Biochemist: This site on the bacterial tRNA (cytidine(34)-2'-O)-methyltransferase mixes leucines and valines with acidic and basic side chains. How does a nanobody cover the greasy parts without stranding charges away from water?

The target is: MIHIILYEPEIPQNTGALIRLSANMGAHLHLIQPYAFDLSEKKVRRAGLDYAELANLKEHASLEACLETIKPNRVFALTTKTERYYTEPVFENGDAFLFGPETRGLPKDVIESVPEDQRLTIPMIPGGRSLNLANAVSVMAYEAWRQLGFDMNL

The starting nanobody is: EVQLVESGGGLVQPGGSLRLSCAASGRTSSGLAMGWYRQAPGKGRELVAGIRLSSGITGYADSVKGRFTISRDNAKNTLYLQMNSLRPEDTAVYYCAFGLLLFPYSRRDNPAYWGQGTLVTVSS

The predicted pose of the binder on its target:
Amino acid sequence: MIHIILYEPEIPQNTGALIRLSANMGAHLHLIQPYAFDLSEKKVRRAGLDYAELANLKEHASLEACLETIKPNRVFALTTKTERYYTEPVFENGDAFLFGPETRGLPKDVIESVPEDQRLTIPMIPGGRSLNLANAVSVMAYEAWRQLGFDMNL
Amino acid sequence: EVQLVESGGGLVQPGGSLRLSCAASGRTSSGLAMGWYRQAPGKGRELVAGIRLSSGITGYADSVKGRFTISRDNAKNTLYLQMNSLRPEDTAVYYCAFGLLLFPYSRRDNPAYWGQGTLVTVSS
């Protein structure tokens, strides 16, 4: 199955939407601290999520701690600073997809620690606004799952 | 961009020792791991040793455990490989590597950057 990694996410509504997405597709969702919002059961329920949807969620103190725990197959960085479209690679079980904070994107040095052929962008028509984080993750995650044949085994 | 420059290769007799160095420059502050790989003639690259940059935790291929030691000098941003009890099968081009995708952080050998390599020949 795939891993979704949110690097220092800023907007709790995006994270809430992605908790549900990850539960619905069986993806593993990882949050990299720091972030200012609270993921207590009470706060998650106010966002319309039930208790079971948290089963795929893990929080990590750092990107290093996350990667040491999950030992992914590969890490793909989602960024606007590349010309390689998100559909170009052939995805595999255990691949991880790394997304930056909503207002800042991934730090440049984090992007540069990922191989150039694993830096991906979601194309947009010229003049458009940047995609919302929840939308960008949904597009990426479902393309990866499509390539895996919508396999429902974890 | 990250640049990696290896040095210290050469010809050595079986049972001998050699120390490889890899000087790293550029944006290395966010990298999580460095490592040494080797490629013998007619073979693919294989992991030799890796080190986590934050903790210093190391890992080794079974074929080199107890003989090779990876280390680094954070102040000089330099990675070392001390190779003892060298054998003819250790003959290879040795490469320094850097990125997020090195063992132990990935199941694949997928570093973001490679050095140019340094040749080690173990022969009588």

Structural biologist: Every structure and outcome here is computed, not measured. Numbering runs sequentially along each chain, without an antibody scheme. Each variant is compared with the baseline, the best design so far.

Biochemist: What about changing the binder's glycine 31 to aspartate and tyrosine 105 to arginine?

Structural biologist: That is expected to hurt. In CDR3, Tyr105 hydrogen-bonds to target Glu64 and rests against target Leu67 and Glu68, while Gly31 in CDR1 grazes target Ser113. The variant cannot be placed reliably, and neither edit can be blamed alone.

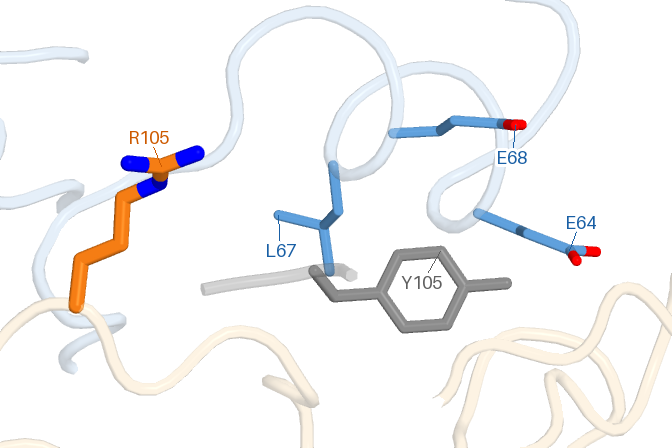
Tyrosine 105 to arginine, overlaid on the earlier pose, with the old side chain gray, the new one orange, and target Glu64, Leu67 and Glu68 blue. The close-ups each come from a single predicted structure, whose polar contacts are dashed; the discussion ignores those that don't recur across predictions.

Biochemist: And arginine 52 to aspartate?

Structural biologist: It is expected to hurt badly. Arg52 in CDR2 forms a salt bridge with target Glu64, and with aspartate no dependable pose emerges. An acid facing another acid is probably repelled.

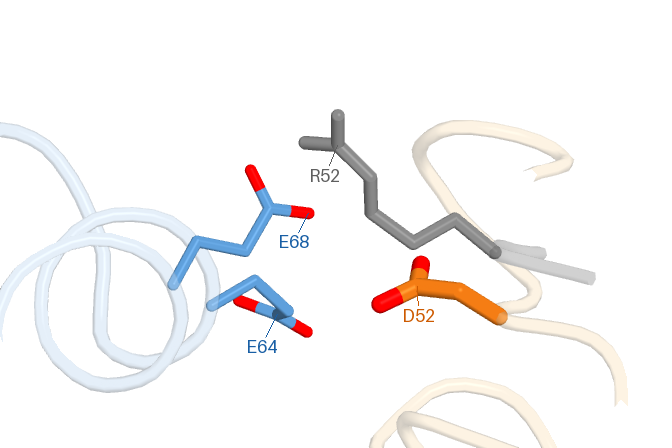
Arginine 52 to aspartate, with target Glu64 and Glu68.

Biochemist: Serine 54 to alanine, with leucine 101 to phenylalanine?

Structural biologist: This pair is expected to help, and becomes the baseline. Ala54 in CDR2 gives up a hydrogen bond to target Glu64. In CDR3, Leu101 lay against target Arg74 and Val75, whereas Phe101 meets target Leu67 and Pro72. Binder Phe98, Phe103 and Tyr105 also gain contacts. The ring plausibly suits that nonpolar patch, though the edits share the credit.

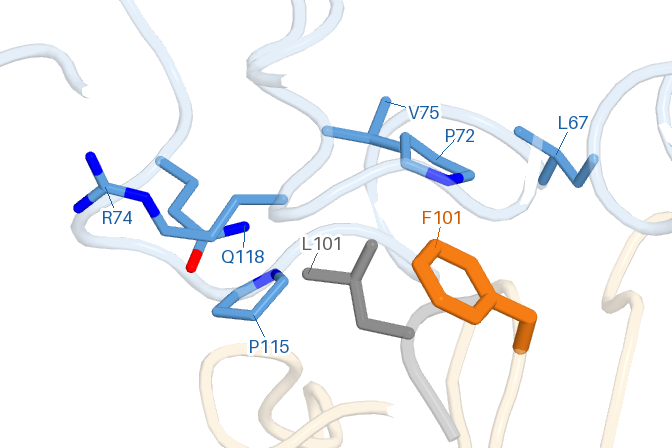
Leucine 101 to phenylalanine, with target Leu67, Pro72, Arg74 and Val75.

Biochemist: How about arginine 52 to glycine and arginine 108 to tyrosine?

Structural biologist: Together they are expected to hurt. Gly52 loses the arginine's salt bridge, which in this baseline is with target Glu68. Tyr108 in CDR3 still touches target Arg74 but loses the bridge to target Glu92. The binder shifts, and its Leu100 loses a backbone hydrogen bond to target Ser113. New CDR1 contacts apparently don't compensate.

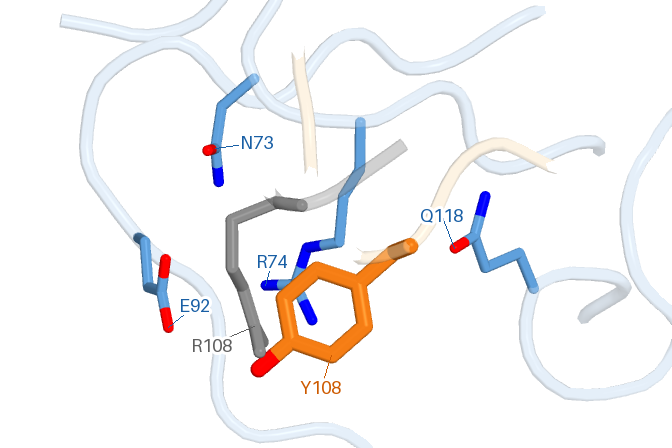
Arginine 108 to tyrosine, with target Asn73, Arg74, Glu92 and Gln118.

Biochemist: What of the binder's aspartate 109 to glycine?

Structural biologist: That is expected to hurt greatly. This CDR3 aspartate only brushes target Asn73, yet the variant has no trustworthy pose. Contacts don't explain it; perhaps glycine makes the loop too flexible.

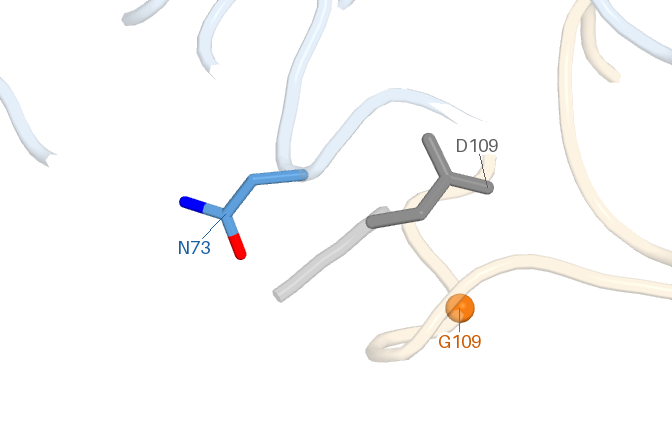
Binder aspartate 109 to glycine, with target Asn73.

Biochemist: Alanine 54 back to serine, plus arginine 108 to asparagine?

Structural biologist: The combination is expected to hurt severely. Ser54 regains its hydrogen bond to target Glu64, and Asn108 makes one to target Asn73. However, the salt bridge to target Glu92 disappears, and binder Leu100 leaves target Val114. Those losses may outweigh the gains.

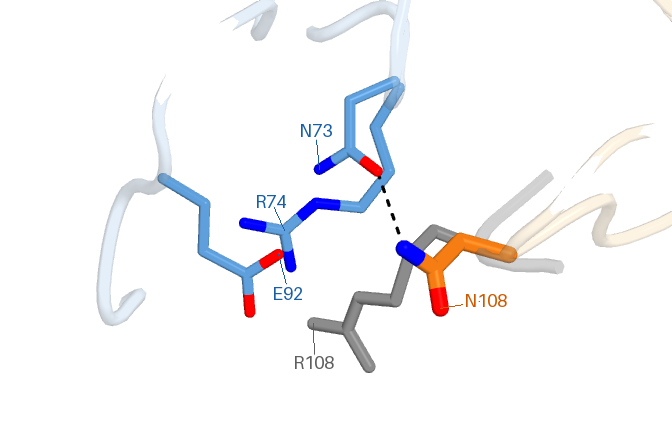
Arginine 108 to asparagine, with target Asn73, Arg74 and Glu92.

Biochemist: And arginine 108 to tyrosine with proline 111 to alanine?

Structural biologist: These are expected to help, and both carry forward. Arg108 paired with target Glu92 but sat near the positive target Arg74. Tyr108 lies against both and hydrogen-bonds to the glutamate, presumably avoiding the repulsion. Binder Arg107 takes over the salt bridge, and binder Asn110 bonds to the backbone of target Asn73. Position 111 scarcely touches target Pro115 either way, so any contribution may come through loop shape.

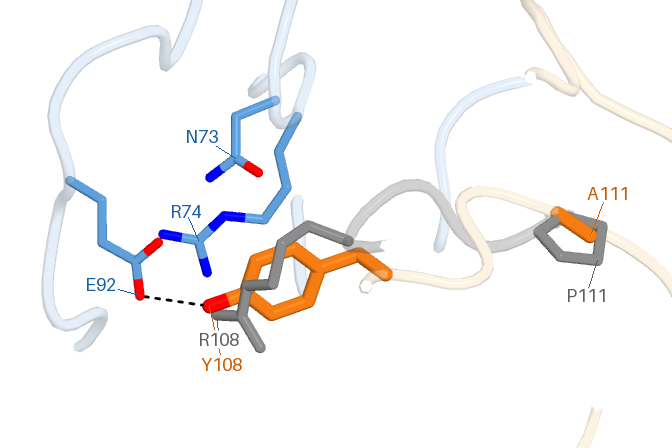
Arginine 108 to tyrosine and proline 111 to alanine, with target Asn73, Arg74 and Glu92.

Biochemist: What does phenylalanine 103 to tyrosine do?

Structural biologist: It is expected to help, and joins the baseline. This CDR3 ring moves from target Glu68 to target Lys71, and binder Leu100 gains target Leu63, although binder Ser30, Leu32 and Tyr105 lose contacts. A hydroxyl may suit this polar loop edge.

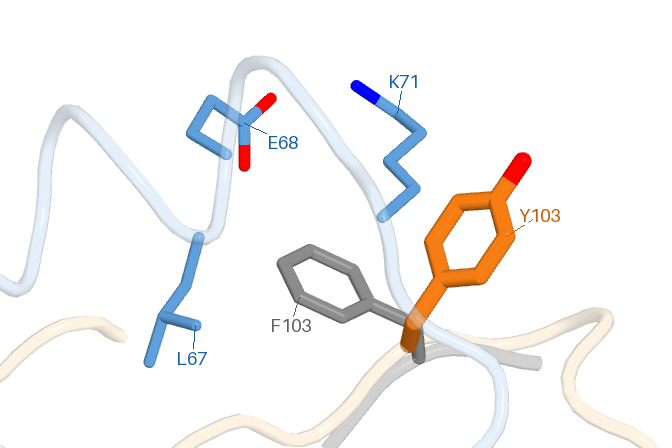
Phenylalanine 103 to tyrosine, with target Leu67, Glu68 and Lys71.

Biochemist: Tyrosine 108 to glycine?

Structural biologist: That edit is expected to hurt a great deal. Tyr108 covers target Asn73, Arg74 and Glu92 and hydrogen-bonds to the last, while glycine holds no lasting contact. As a lone edit, it suggests that this side chain matters, though added flexibility could contribute.

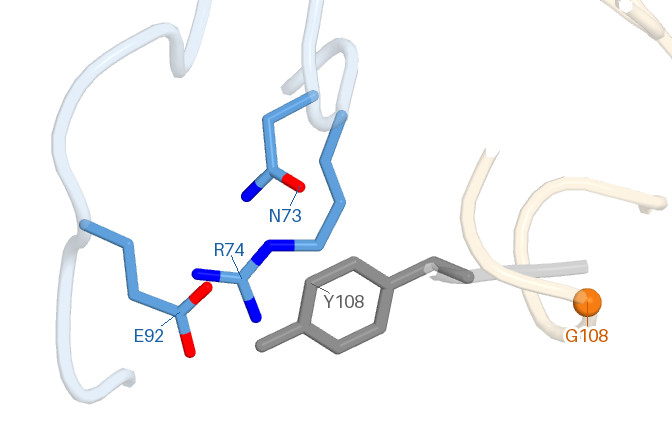
Tyrosine 108 to glycine, with target Asn73, Arg74 and Glu92.

Biochemist: Serine 55 to tyrosine, together with tyrosine 108 to aspartate?

Structural biologist: They are expected to hurt. In CDR2, Tyr55 leans on target Glu64 where serine made a hydrogen bond. Asp108 keeps none of the tyrosine's contacts, perhaps because it is short and shares the charge of target Glu92. Either edit could be responsible.

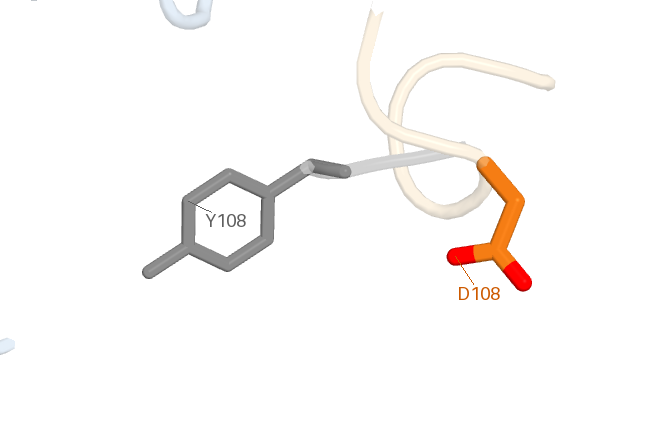
Tyrosine 108 to aspartate, with the old binder overlaid on the new pose and no target residue near enough to draw.

Biochemist: How about leucine 32 to phenylalanine?

Structural biologist: This is expected to help, so the baseline takes it. In CDR1, Leu32 touched only target Ser113, while Phe32 also reaches target Asp109 and Val110. The broader ring seems to cover that helix better, even as binder Arg27 loses some packing against target Glu112.

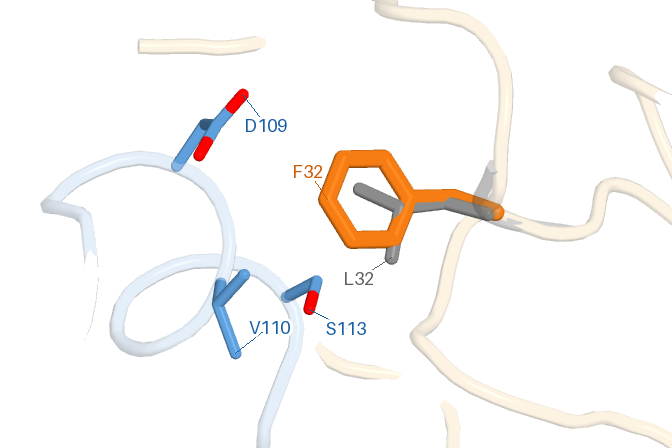
Leucine 32 to phenylalanine, with target Asp109, Val110 and Ser113.

Biochemist: And phenylalanine 32 to isoleucine?

Structural biologist: Isoleucine is expected to hurt. It loses the ring's contacts with target Asp109, Val110 and Ser113 and finds no stable replacement. Considering leucine too, reach and shape appear to matter beyond greasiness.

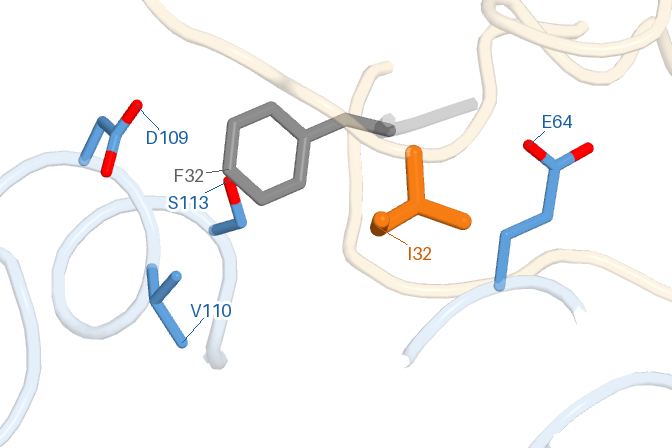
Phenylalanine 32 to isoleucine, with target Glu64, Asp109, Val110 and Ser113.

Biochemist: What about phenylalanine 101 to threonine?

Structural biologist: It is expected to hurt. Phe101 now spans target Leu67, Glu68, Lys71 and Pro72, and threonine retains only the leucine. A small polar side chain probably leaves that surface underfilled.

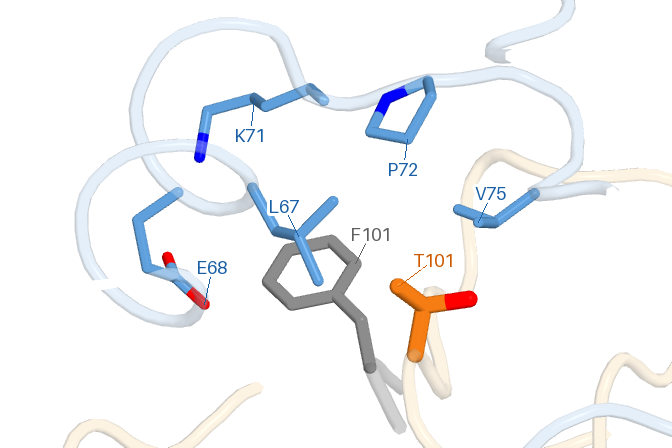
Phenylalanine 101 to threonine, with target Leu67, Glu68, Lys71 and Pro72.

Biochemist: Arginine 107 to lysine?

Structural biologist: That is expected to be about neutral, so the baseline keeps arginine. Either CDR3 residue forms the salt bridge with target Glu92, suggesting that the positive charge is what counts. Binder Arg52 loses contact with target Glu68, and binder Asn110 its bond to target Gln118, at little apparent cost.

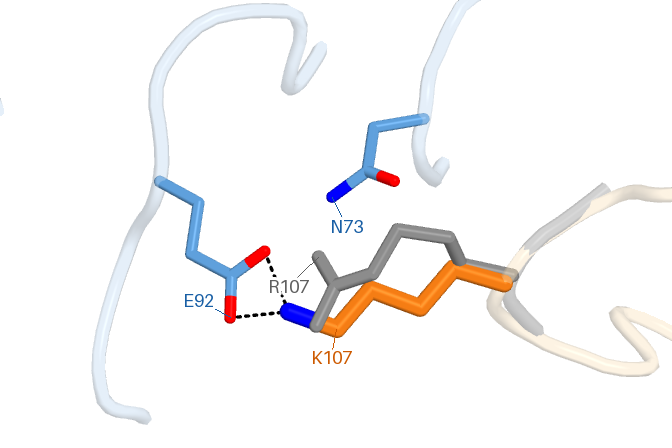
Arginine 107 to lysine, with target Asn73 and Glu92.

Biochemist: And phenylalanine 101 to leucine with alanine 111 to proline?

Structural biologist: Restoring those starting residues is expected to hurt sharply. Leu101 keeps target Leu67 and Pro72 but trades target Glu68 and Lys71 for Arg74 and Val75. Pro111, like alanine, only skims target Pro115, while binder Asn110 loses its bond to the backbone of target Asn73. Ring coverage and loop shape may both matter, but this variant cannot separate them.

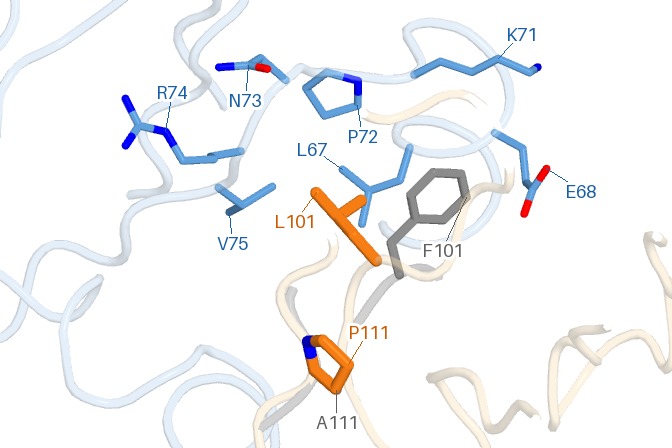
Phenylalanine 101 to leucine and alanine 111 to proline, with target Leu67, Glu68 and Lys71 through Val75.

Biochemist: Which design comes out best overall?

Structural biologist: The one carrying Phe32, Ala54, Phe101, Tyr103, Tyr108 and Ala111. Together these edits are expected to help greatly relative to the start, and the interface is predicted with confidence.

Its sequence is: EVQLVESGGGLVQPGGSLRLSCAASGRTSSGFAMGWYRQAPGKGRELVAGIRLASGITGYADSVKGRFTISRDNAKNTLYLQMNSLRPEDTAVYYCAFGLFLYPYSRYDNAAYWGQGTLVTVSS

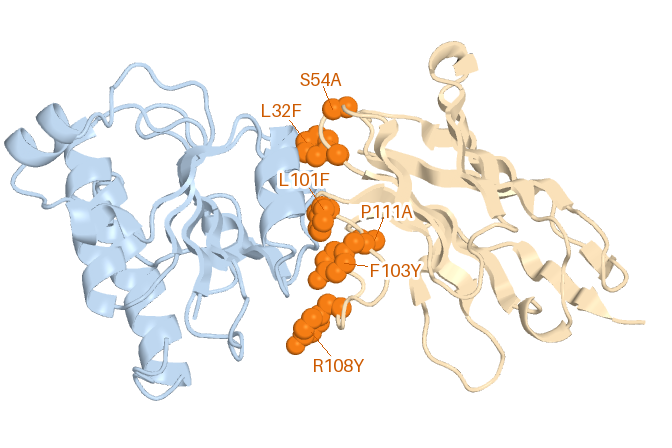
The whole final complex, with the target pale blue, the binder pale orange and side chains that differ from the start as orange spheres.

Biochemist: So what does this target want from a binder?

Structural biologist: The predictions favor an interface carried mainly by CDR3. Binder Leu100 sits among target Leu63, Leu67, Val75 and Val114, with a backbone hydrogen bond to target Ser113. Broad aromatic rings are preferred at binder positions 32 and 101. Tyrosines suit the polar edges, with binder Tyr103 bonding to the backbone of target Lys71 and Pro72, and binder Tyr108 to target Glu92. That glutamate accepts either arginine or lysine from binder position 107.

The predictions also favor keeping binder Arg52 near target Glu64 and Glu68. On the binder, they argue against aspartate at 52, isoleucine at 32, threonine at 101, and glycine at 108 or 109. Binder Ala54 and Ala111 belong to the favored design, but they only change alongside other edits, so their individual value remains uncertain.